The starting design was a nanobody directed at the sporulation protein YabP. All structures and binding effects described here were predicted by computer, and none was measured.

Target sequence: MEHSISLKDRSNLVISGVDHIYSFNDKRVELLTSAGRLIVEGEGLDMNKLNLEESIISVEGTVNSINYAKDKKPEEKFFKKVFK

Starting nanobody: QVQLVESGGGSVQPGESLRLSCQASGRNSRQVVMAWYRQAPGKQRELVARIDILGRPGYGDSAWGRFTISRDNTRNTVYLQMTSLNVEDTAVYYCNGRNSASEDPPEEYDYWGRGTQVTVSS

In silico complex, binder last:
Amino acid sequence: MEHSISLKDRSNLVISGVDHIYSFNDKRVELLTSAGRLIVEGEGLDMNKLNLEESIISVEGTVNSINYAKDKKPEEKFFKKVFK
Amino acid sequence: QVQLVESGGGSVQPGESLRLSCQASGRNSRQVVMAWYRQAPGKQRELVARIDILGRPGYGDSAWGRFTISRDNTRNTVYLQMTSLNVEDTAVYYCNGRNSASEDPPEEYDYWGRGTQVTVSS
């Protein structure tokens, strides 16, 4: 799945190629895409649409920054611990 | 900001099944990593099962292939299906939700229900 982002009016963010969502609150979204780990910071962030079949999410709110992080966050470590 | 309400607790006999429900509401309640914990008298609270925002489950040792966690995004509800119950499963079961990736999240992003009692006795 290809990864893309589309930001309209700094307030309507559509993200494709989403493999995992680590966390999502009103100030920060941290997720894994096919192109790497993506961190979105802002105000009043909320997910208004989640399309799991197409790996697309839509985020509303004021977007302050969108950053691709250099390192991977090991989400799989969490599941391995729980499944002992 | 997120409110969690458990239901489905009760008394059953060994070998029977029970389904717990946790309904979430409030801001960002659809973007919560949800978990079930339990605490038996005189014991520490322990993780039973967890389900991430995308619906991928994980289980603690106590669930031992007998419990299934699932998520219904339409109803904003997380379920814990418990089967083959025994007396050692007797505990208060708590629904937990988090909007942070931290293992020790700030209080504003860590939510707890009031708990529901599960009693297994012959």

Residues are numbered sequentially along each chain, not by an antibody scheme. The nanobody lay along the target strand running through His20 to Asn25. In CDR1, Asn28 hydrogen-bonded to target Asp46 and the backbone of Leu45, while Gln31 rested against target Phe24 and Met47. In CDR2, Asp52, Ile53 and Leu54 gathered around target His20 and Ile21, and Arg50 met target Phe78 in a helix. In CDR3, Asn99 bonded to target Phe24 and Asn25, and Tyr109 to target Asp26. This design served as the current lead until a mutant scored above it.

## Mutant 1

The mutation p.Ala101Thr enlarged a CDR3 residue that only grazed target Tyr22, Ser23 and Glu30. The mutant scored below the current lead. It had no reliable placement on the target, and alanine's faint contacts did not explain why threonine fared poorly in this background.

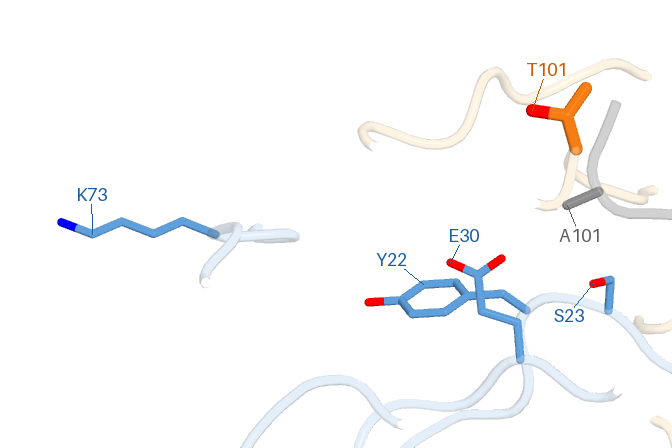
Close-up of p.Ala101Thr near target Tyr22, Ser23 and Glu30, with the old side chain gray, the new one orange and target residues blue. Each close-up shows one of several predicted models, with close polar atoms joined by dashes; some don't hold up in repeat predictions, and the text doesn't count them.

## Mutant 2

In CDR2, p.Pro57Val replaced a proline that brushed target Phe83. The result was expected to be a far weaker binder, and its position was uncertain. Proline restricts the backbone, so it may have mattered more for loop shape than for contact.

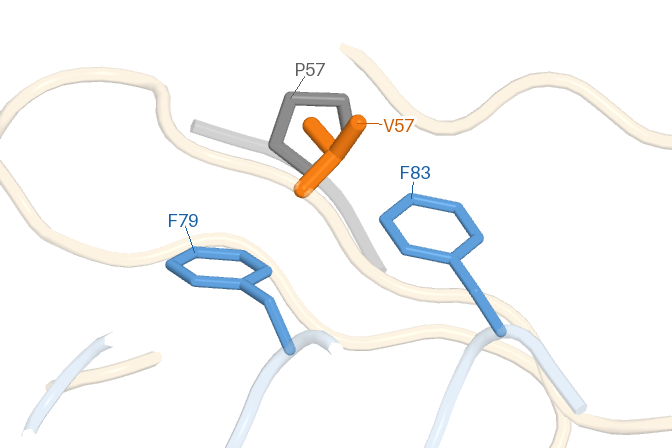
The p.Pro57Val mutant overlaid on the lead's pose, with target Phe79 and Phe83.

## Mutant 3

Arg27 of CDR1, in marginal contact with target Asp26 and Gly44, was shortened by p.Arg27Thr. This mutant scored below the lead. No dependable binding mode emerged; a long, positive side chain may suit this acidic part of the target better.

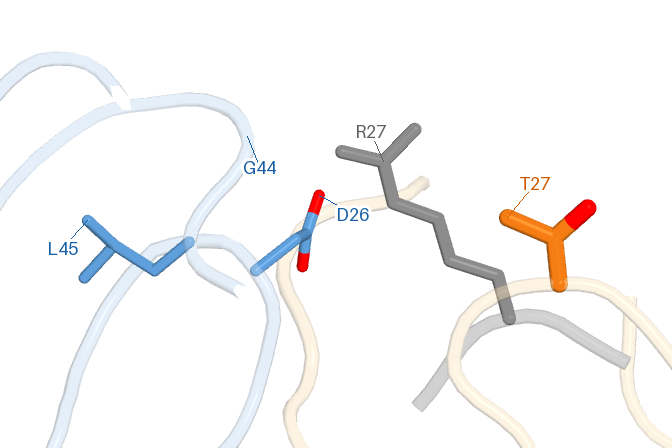
The p.Arg27Thr mutant overlaid on the lead's pose, with target Asp26, Gly44 and Leu45.

## Mutant 4

With p.Ser100Asp, a negative charge entered CDR3 where serine had lightly touched target Ser23. The mutant scored far below the lead and could not be placed with confidence. A carboxylate is costly to shield from water without a partner, which could account for the drop.

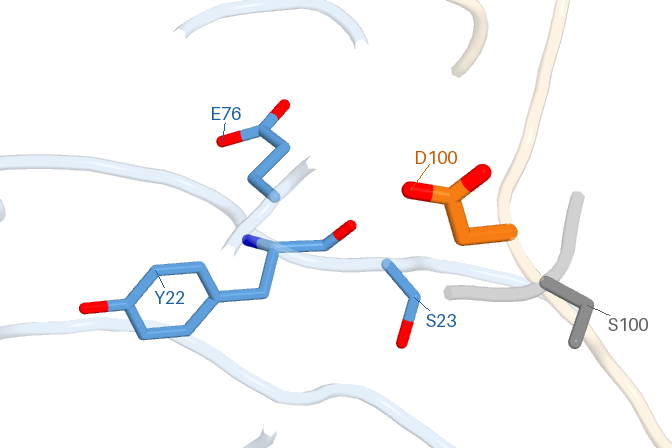
Position 100 in p.Ser100Asp, beside target Tyr22, Ser23 and Glu76.

## Mutant 5

The mutation p.Tyr109Phe removed the hydroxyl from a CDR3 tyrosine that leaned on target Asn25 and hydrogen-bonded to Asp26. A weaker binder was expected. The pose was uncertain, but since only the hydroxyl differed, losing its bond to the aspartate was the likely cause.

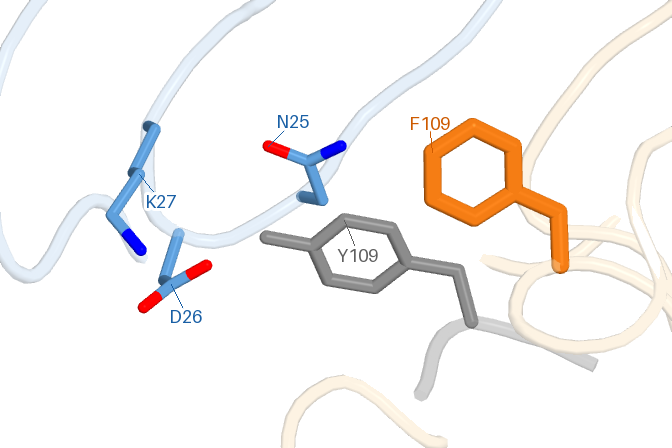
The p.Tyr109Phe site with target Asn25, Asp26 and Lys27.

## Mutant 6

Leu54 of CDR2 nestled among target His20, Ile21, Leu50 and Leu52, and p.Leu54Thr made it smaller and more polar. The mutant scored below the lead, with no settled orientation. Threonine was probably too short to cover this largely hydrophobic patch.

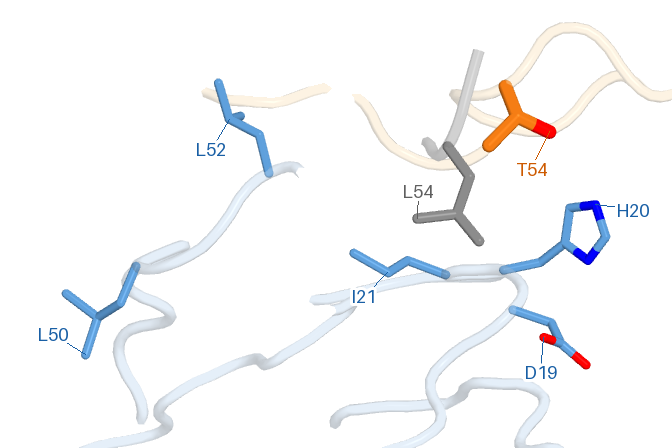
Close-up of p.Leu54Thr among target His20, Ile21, Leu50 and Leu52.

## Mutant 7

In p.Arg50Leu, leucine replaced the CDR2 arginine lying against target Phe78. This was expected to be a weaker binder, and the modelled complex was unreliable. Arginine offers an aromatic ring both reach and a flat, charged face, which leucine presumably could not match.

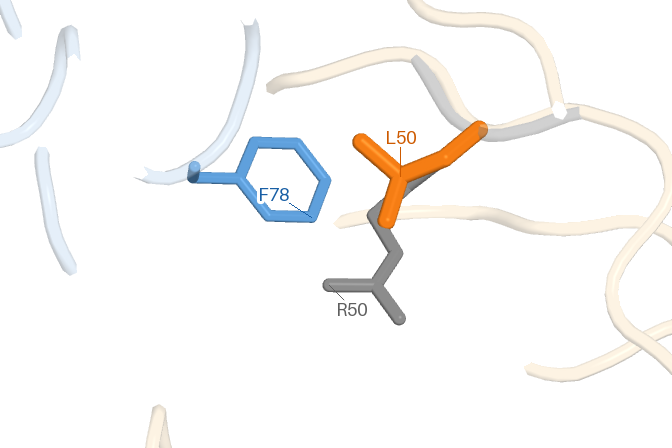
The p.Arg50Leu mutant overlaid on the lead's pose, with target Phe78.

## Mutant 8

The combination p.Gln31Leu + p.Leu54Phe + p.Ala101Pro changed every CDR. Gln31 had contacted target Phe24 and Met47, Leu54 the patch around target Ile21, and Ala101 the fringe of target Tyr22, Ser23 and Glu30. Together they scored below the lead and gave no trustworthy pose. Lost polarity, a bulky ring or a stiffened loop could each have been responsible.

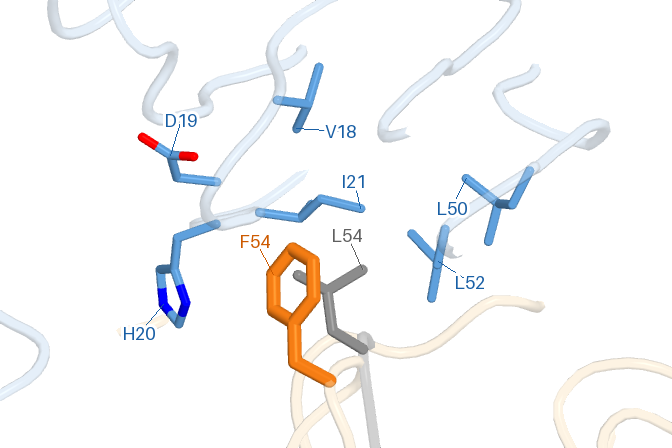
The p.Leu54Phe mutation with target His20, Ile21, Leu50 and Leu52.

## Mutant 9

The mutation p.Ile53Leu moved the branch point of a CDR2 side chain touching target Ile21 and Ser23. It scored below the lead, and its placement was unresolved. With size and hydrophobicity preserved, the loss suggested that shape mattered here.

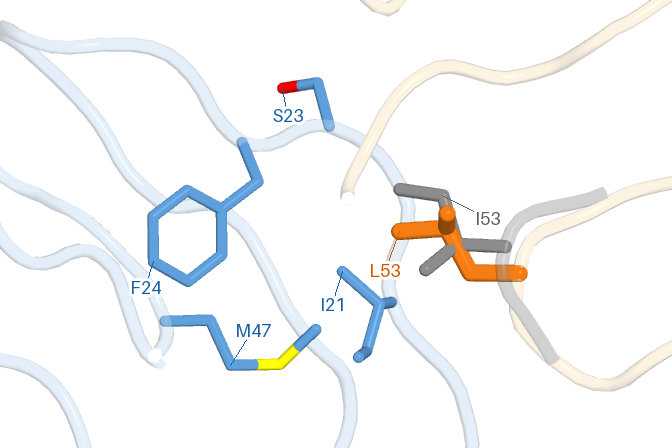
The p.Ile53Leu mutant overlaid on the lead's pose, with target Ile21, Ser23, Phe24 and Met47.

## Mutant 10

Asn28 of CDR1 sat against target Asn25 and hydrogen-bonded to Asp46 and the Leu45 backbone; p.Asn28Leu made it nonpolar. The mutant was expected to be a weaker binder. No clear pose was found, plausibly because leucine's side chain cannot make those bonds.

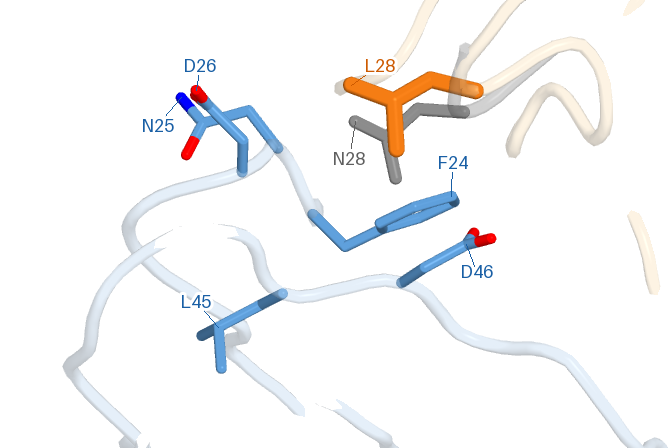
Position 28 in p.Asn28Leu, with target Asn25, Leu45 and Asp46.

## Mutant 11

The mutation p.Leu54Met put an unbranched side chain at the CDR2 position contacting target His20, Ile21, Leu50 and Leu52. It scored above the starting design and became the current lead. The pose shifted: Met54 retained target His20, Ile21 and Leu52 but exchanged Leu50 for Asp19, while binder Glu103 reached target Lys77. A long, flexible hydrophobe probably followed this surface better than leucine or threonine.

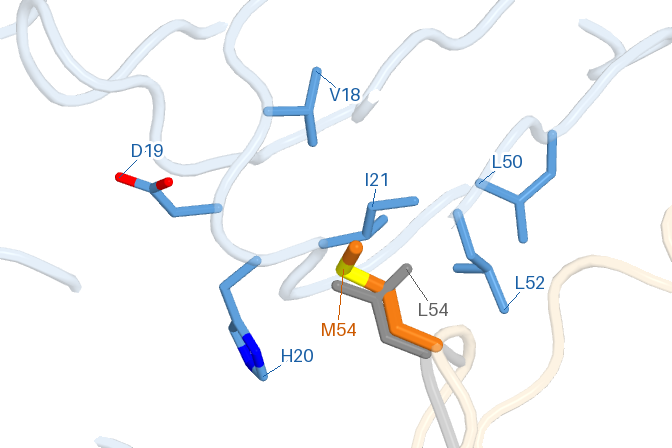
Close-up of p.Leu54Met with target Asp19, His20, Ile21, Leu50 and Leu52.

## Mutant 12

On the Met54 background, p.Asp52Thr replaced the CDR2 aspartate resting against target His20. A much weaker binder was expected, with no convincing position on the target. That modest contact hardly explained so large a loss; aspartate may have helped to shape the loop.

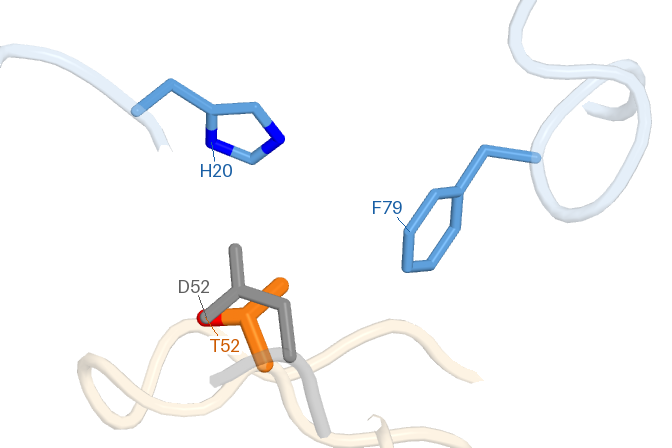
The p.Asp52Thr mutant overlaid on the lead's pose, with target His20 and Phe79.

## Mutant 13

In CDR1, p.Val33Phe placed an aromatic ring where valine had touched target Phe78. The mutant scored above the lead and was carried forward. Phe33 lay across target Ile21, Tyr22 and Ser23, probably filling space that valine left open.

Its neighbours adjusted too. Binder Arg30 gained a salt bridge to target Asp46 and a hydrogen bond to the Met47 backbone, and binder Gln31 also met target Asp46. In exchange, binder Arg27 lost a bond to the target Gly44 backbone, binder Asp52 left target His20, and binder Ile53 left target Ser23.

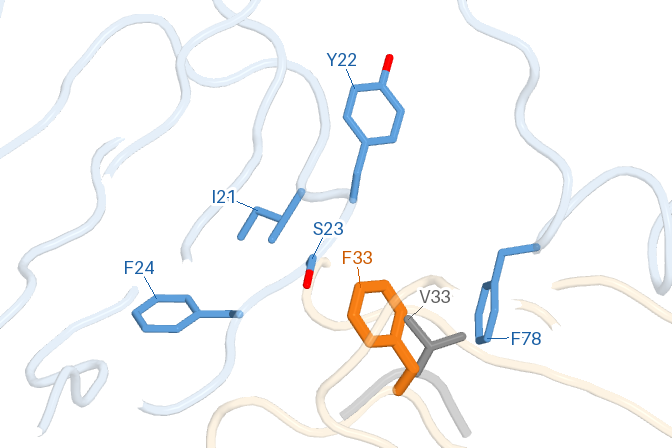
The p.Val33Phe site with target Ile21, Tyr22, Ser23 and Phe78.

## Mutant 14

Next came p.Asp52Thr + p.Ala101Thr + p.Glu103Asp. Asp52 of CDR2 now had no steady target contact; in CDR3, Ala101 skimmed target Tyr22 and Phe78, and Glu103 skimmed target Lys77. The mutant scored far below the lead and lacked a credible pose. Thr52 had already been costly alone, making it a suspect, although the effects could not be separated here.

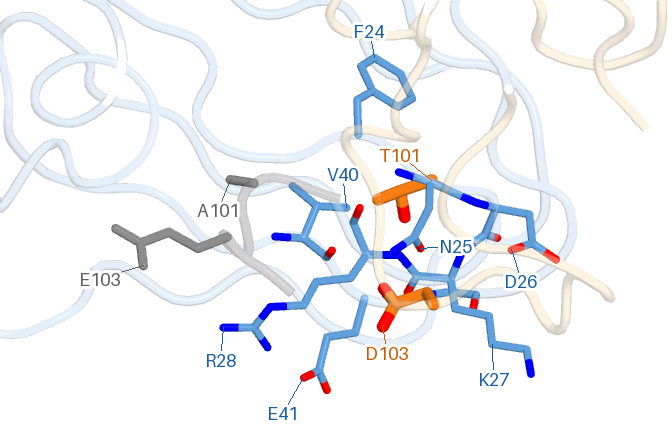
The p.Glu103Asp and p.Ala101Thr mutations overlaid on the lead's pose, with target Phe24 to Arg28 and Val40 to Gly42.

## Mutant 15

Asn99 of CDR3 shared a main-chain hydrogen bond with target Phe24 and lay against Asn25; p.Asn99Leu swapped its amide for hydrocarbon. The mutant scored about level with the lead, which was retained. Leu99 kept both interactions, suggesting that the amide was dispensable. Binder Arg27 regained its bond to the target Gly44 backbone, and the binder Asn28 backbone bonded to target Asp46, without a clear net benefit.

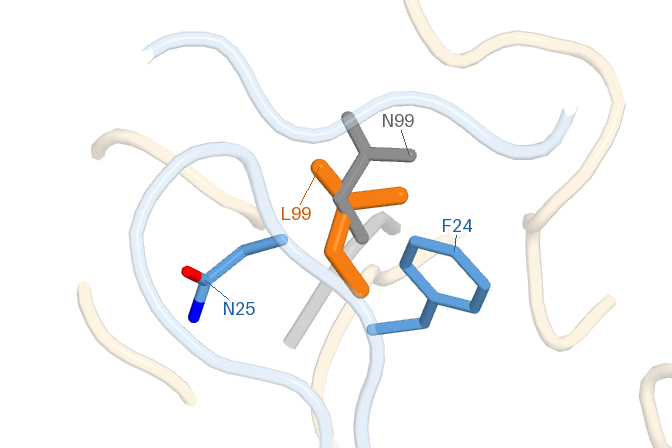
Close-up of p.Asn99Leu beside target Phe24 and Asn25.

## Mutant 16

The set p.Asn28Ser + p.Gly58Thr + p.Ala101Ile again spanned the CDRs. Asn28 had bonded to target Asp46 and the Leu45 backbone, Gly58 had no lasting contact, and Ala101 grazed target Tyr22 and Phe78. This mutant was expected to be a far weaker binder, and its orientation was doubtful. Serine may have been too short for asparagine's bonds, but either added bulk could also have interfered.

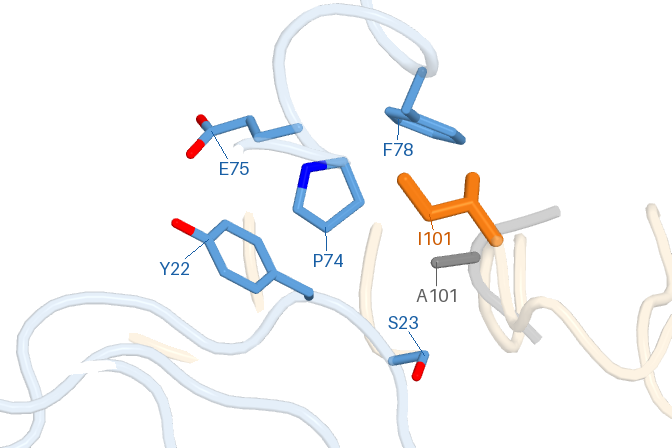
The p.Ala101Ile mutation with target Tyr22, Ser23 and Phe78.

## Mutant 17

CDR3 received p.Asn99Leu + p.Ala101Thr + p.Asp110Arg. Asn99 had engaged target Phe24 and Asn25, Ala101 had only brushed target Tyr22 and Phe78, and Asp110 made no regular contact. The mutant scored above the lead, and all three mutations were carried forward.

Leu99 preserved the old contacts, and Arg110 stayed clear of the target. Thr101 formed main-chain hydrogen bonds with target Tyr22 and Phe78, bonded through its hydroxyl to the Tyr22 backbone, and nestled against Tyr22, Glu76 and Phe79. The CDR1 bonds gained in mutant 15 reappeared, binder Ser100 settled against target Ser23, and binder Ile53 left target Met47.

Thr101 appeared to link the target's strand and helix. Yet it had featured in two lower-scoring mutants, so any benefit probably depended on context. Arg110 was never tested alone, and the gain could not be assigned to one mutation.

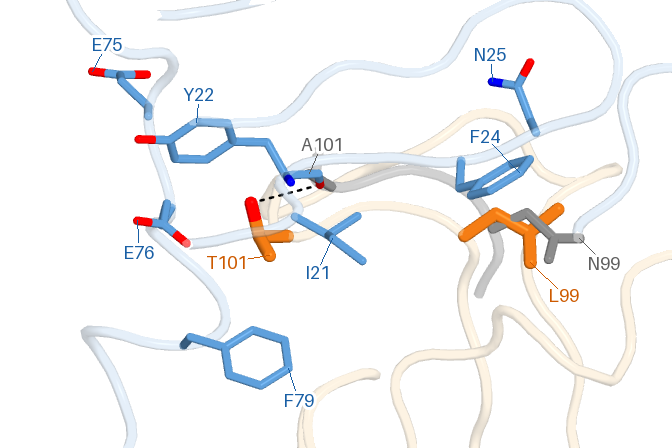
The p.Ala101Thr and p.Asn99Leu mutations with target Tyr22, Phe24, Asn25, Glu76 and Phe79.

## Mutant 18

Also in CDR3, p.Leu99Ser + p.Glu103Leu + p.Tyr109Asn altered Leu99 at target Phe24 and Asn25, Glu103 in its salt bridge with target Lys81, and Tyr109 at target Asn25 and Asp26. The combination scored far below the lead and yielded no reliable complex. Removing the charge and shrinking the other side chains probably stripped away several supports at once.

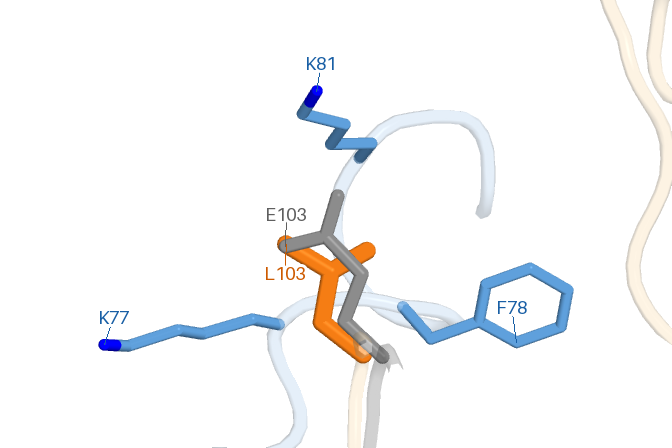
Position 103 in p.Glu103Leu, with target Lys77, Phe78 and Lys81.

## Mutant 19

The mutation p.Gln31Pro replaced a CDR1 glutamine that hydrogen-bonded to the backbones of target Phe24 and Met47 and also touched Asp46. A far weaker binder was expected, and no firm pose emerged. Proline lacks the side-chain amide for those bonds and may also have distorted the loop.

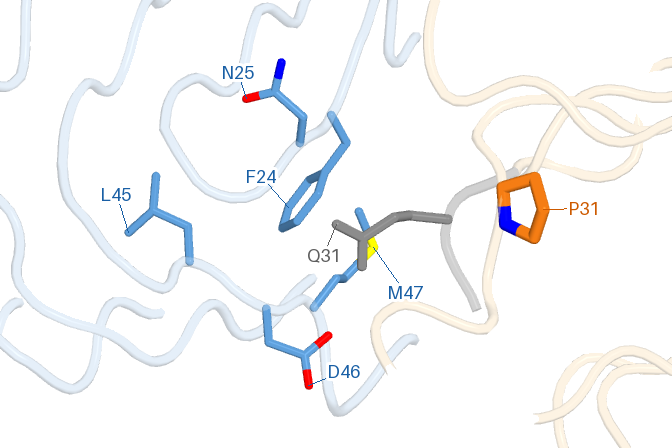
Close-up of p.Gln31Pro with target Phe24, Asp46 and Met47.

## The final design

Mutant 17 was the best overall. It carried p.Val33Phe + p.Leu54Met + p.Asn99Leu + p.Ala101Thr + p.Asp110Arg, scored far above the starting design and had a confidently predicted interface.

Final sequence: QVQLVESGGGSVQPGESLRLSCQASGRNSRQVFMAWYRQAPGKQRELVARIDIMGRPGYGDSAWGRFTISRDNTRNTVYLQMTSLNVEDTAVYYCNGRLSTSEDPPEEYRYWGRGTQVTVSS

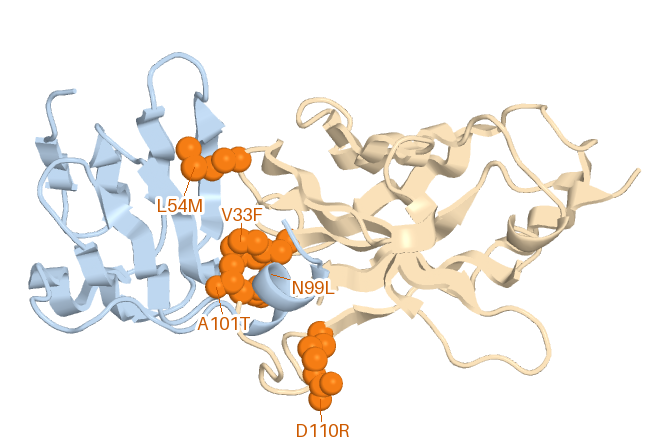
The whole final complex, with the target pale blue, the binder pale orange and side chains differing from the start as orange spheres.

## What the predictions favored

Along the target strand, the predictions favored hydrophobic coverage: flexible methionine at binder position 54 against target Val18 to Ile21 and Leu52, isoleucine at 53 against target Ile21, and an aromatic ring at 33 over target Ile21 to Ser23 and Phe79. CDR3 added main-chain bonds through position 99, which accepted asparagine or leucine, and through Thr101, which was favored only in the final combination.

Around target Phe24 to Asp26 and Gly44 to Met47, they favored hydrogen-bonding side chains: binder Arg27, Asn28, Gln31 and Tyr109. At the helix, binder Arg50 lay against target Phe78 and Phe79, and binder Glu103 paired with target Lys81, though Glu103 was never changed alone.

The predictions argued against removing those polar groups, shortening binder position 54 to threonine, or introducing aspartate at 100 or proline at 31. They also favored keeping binder Asp52 and Pro57, whose replacement was very costly despite their modest contacts.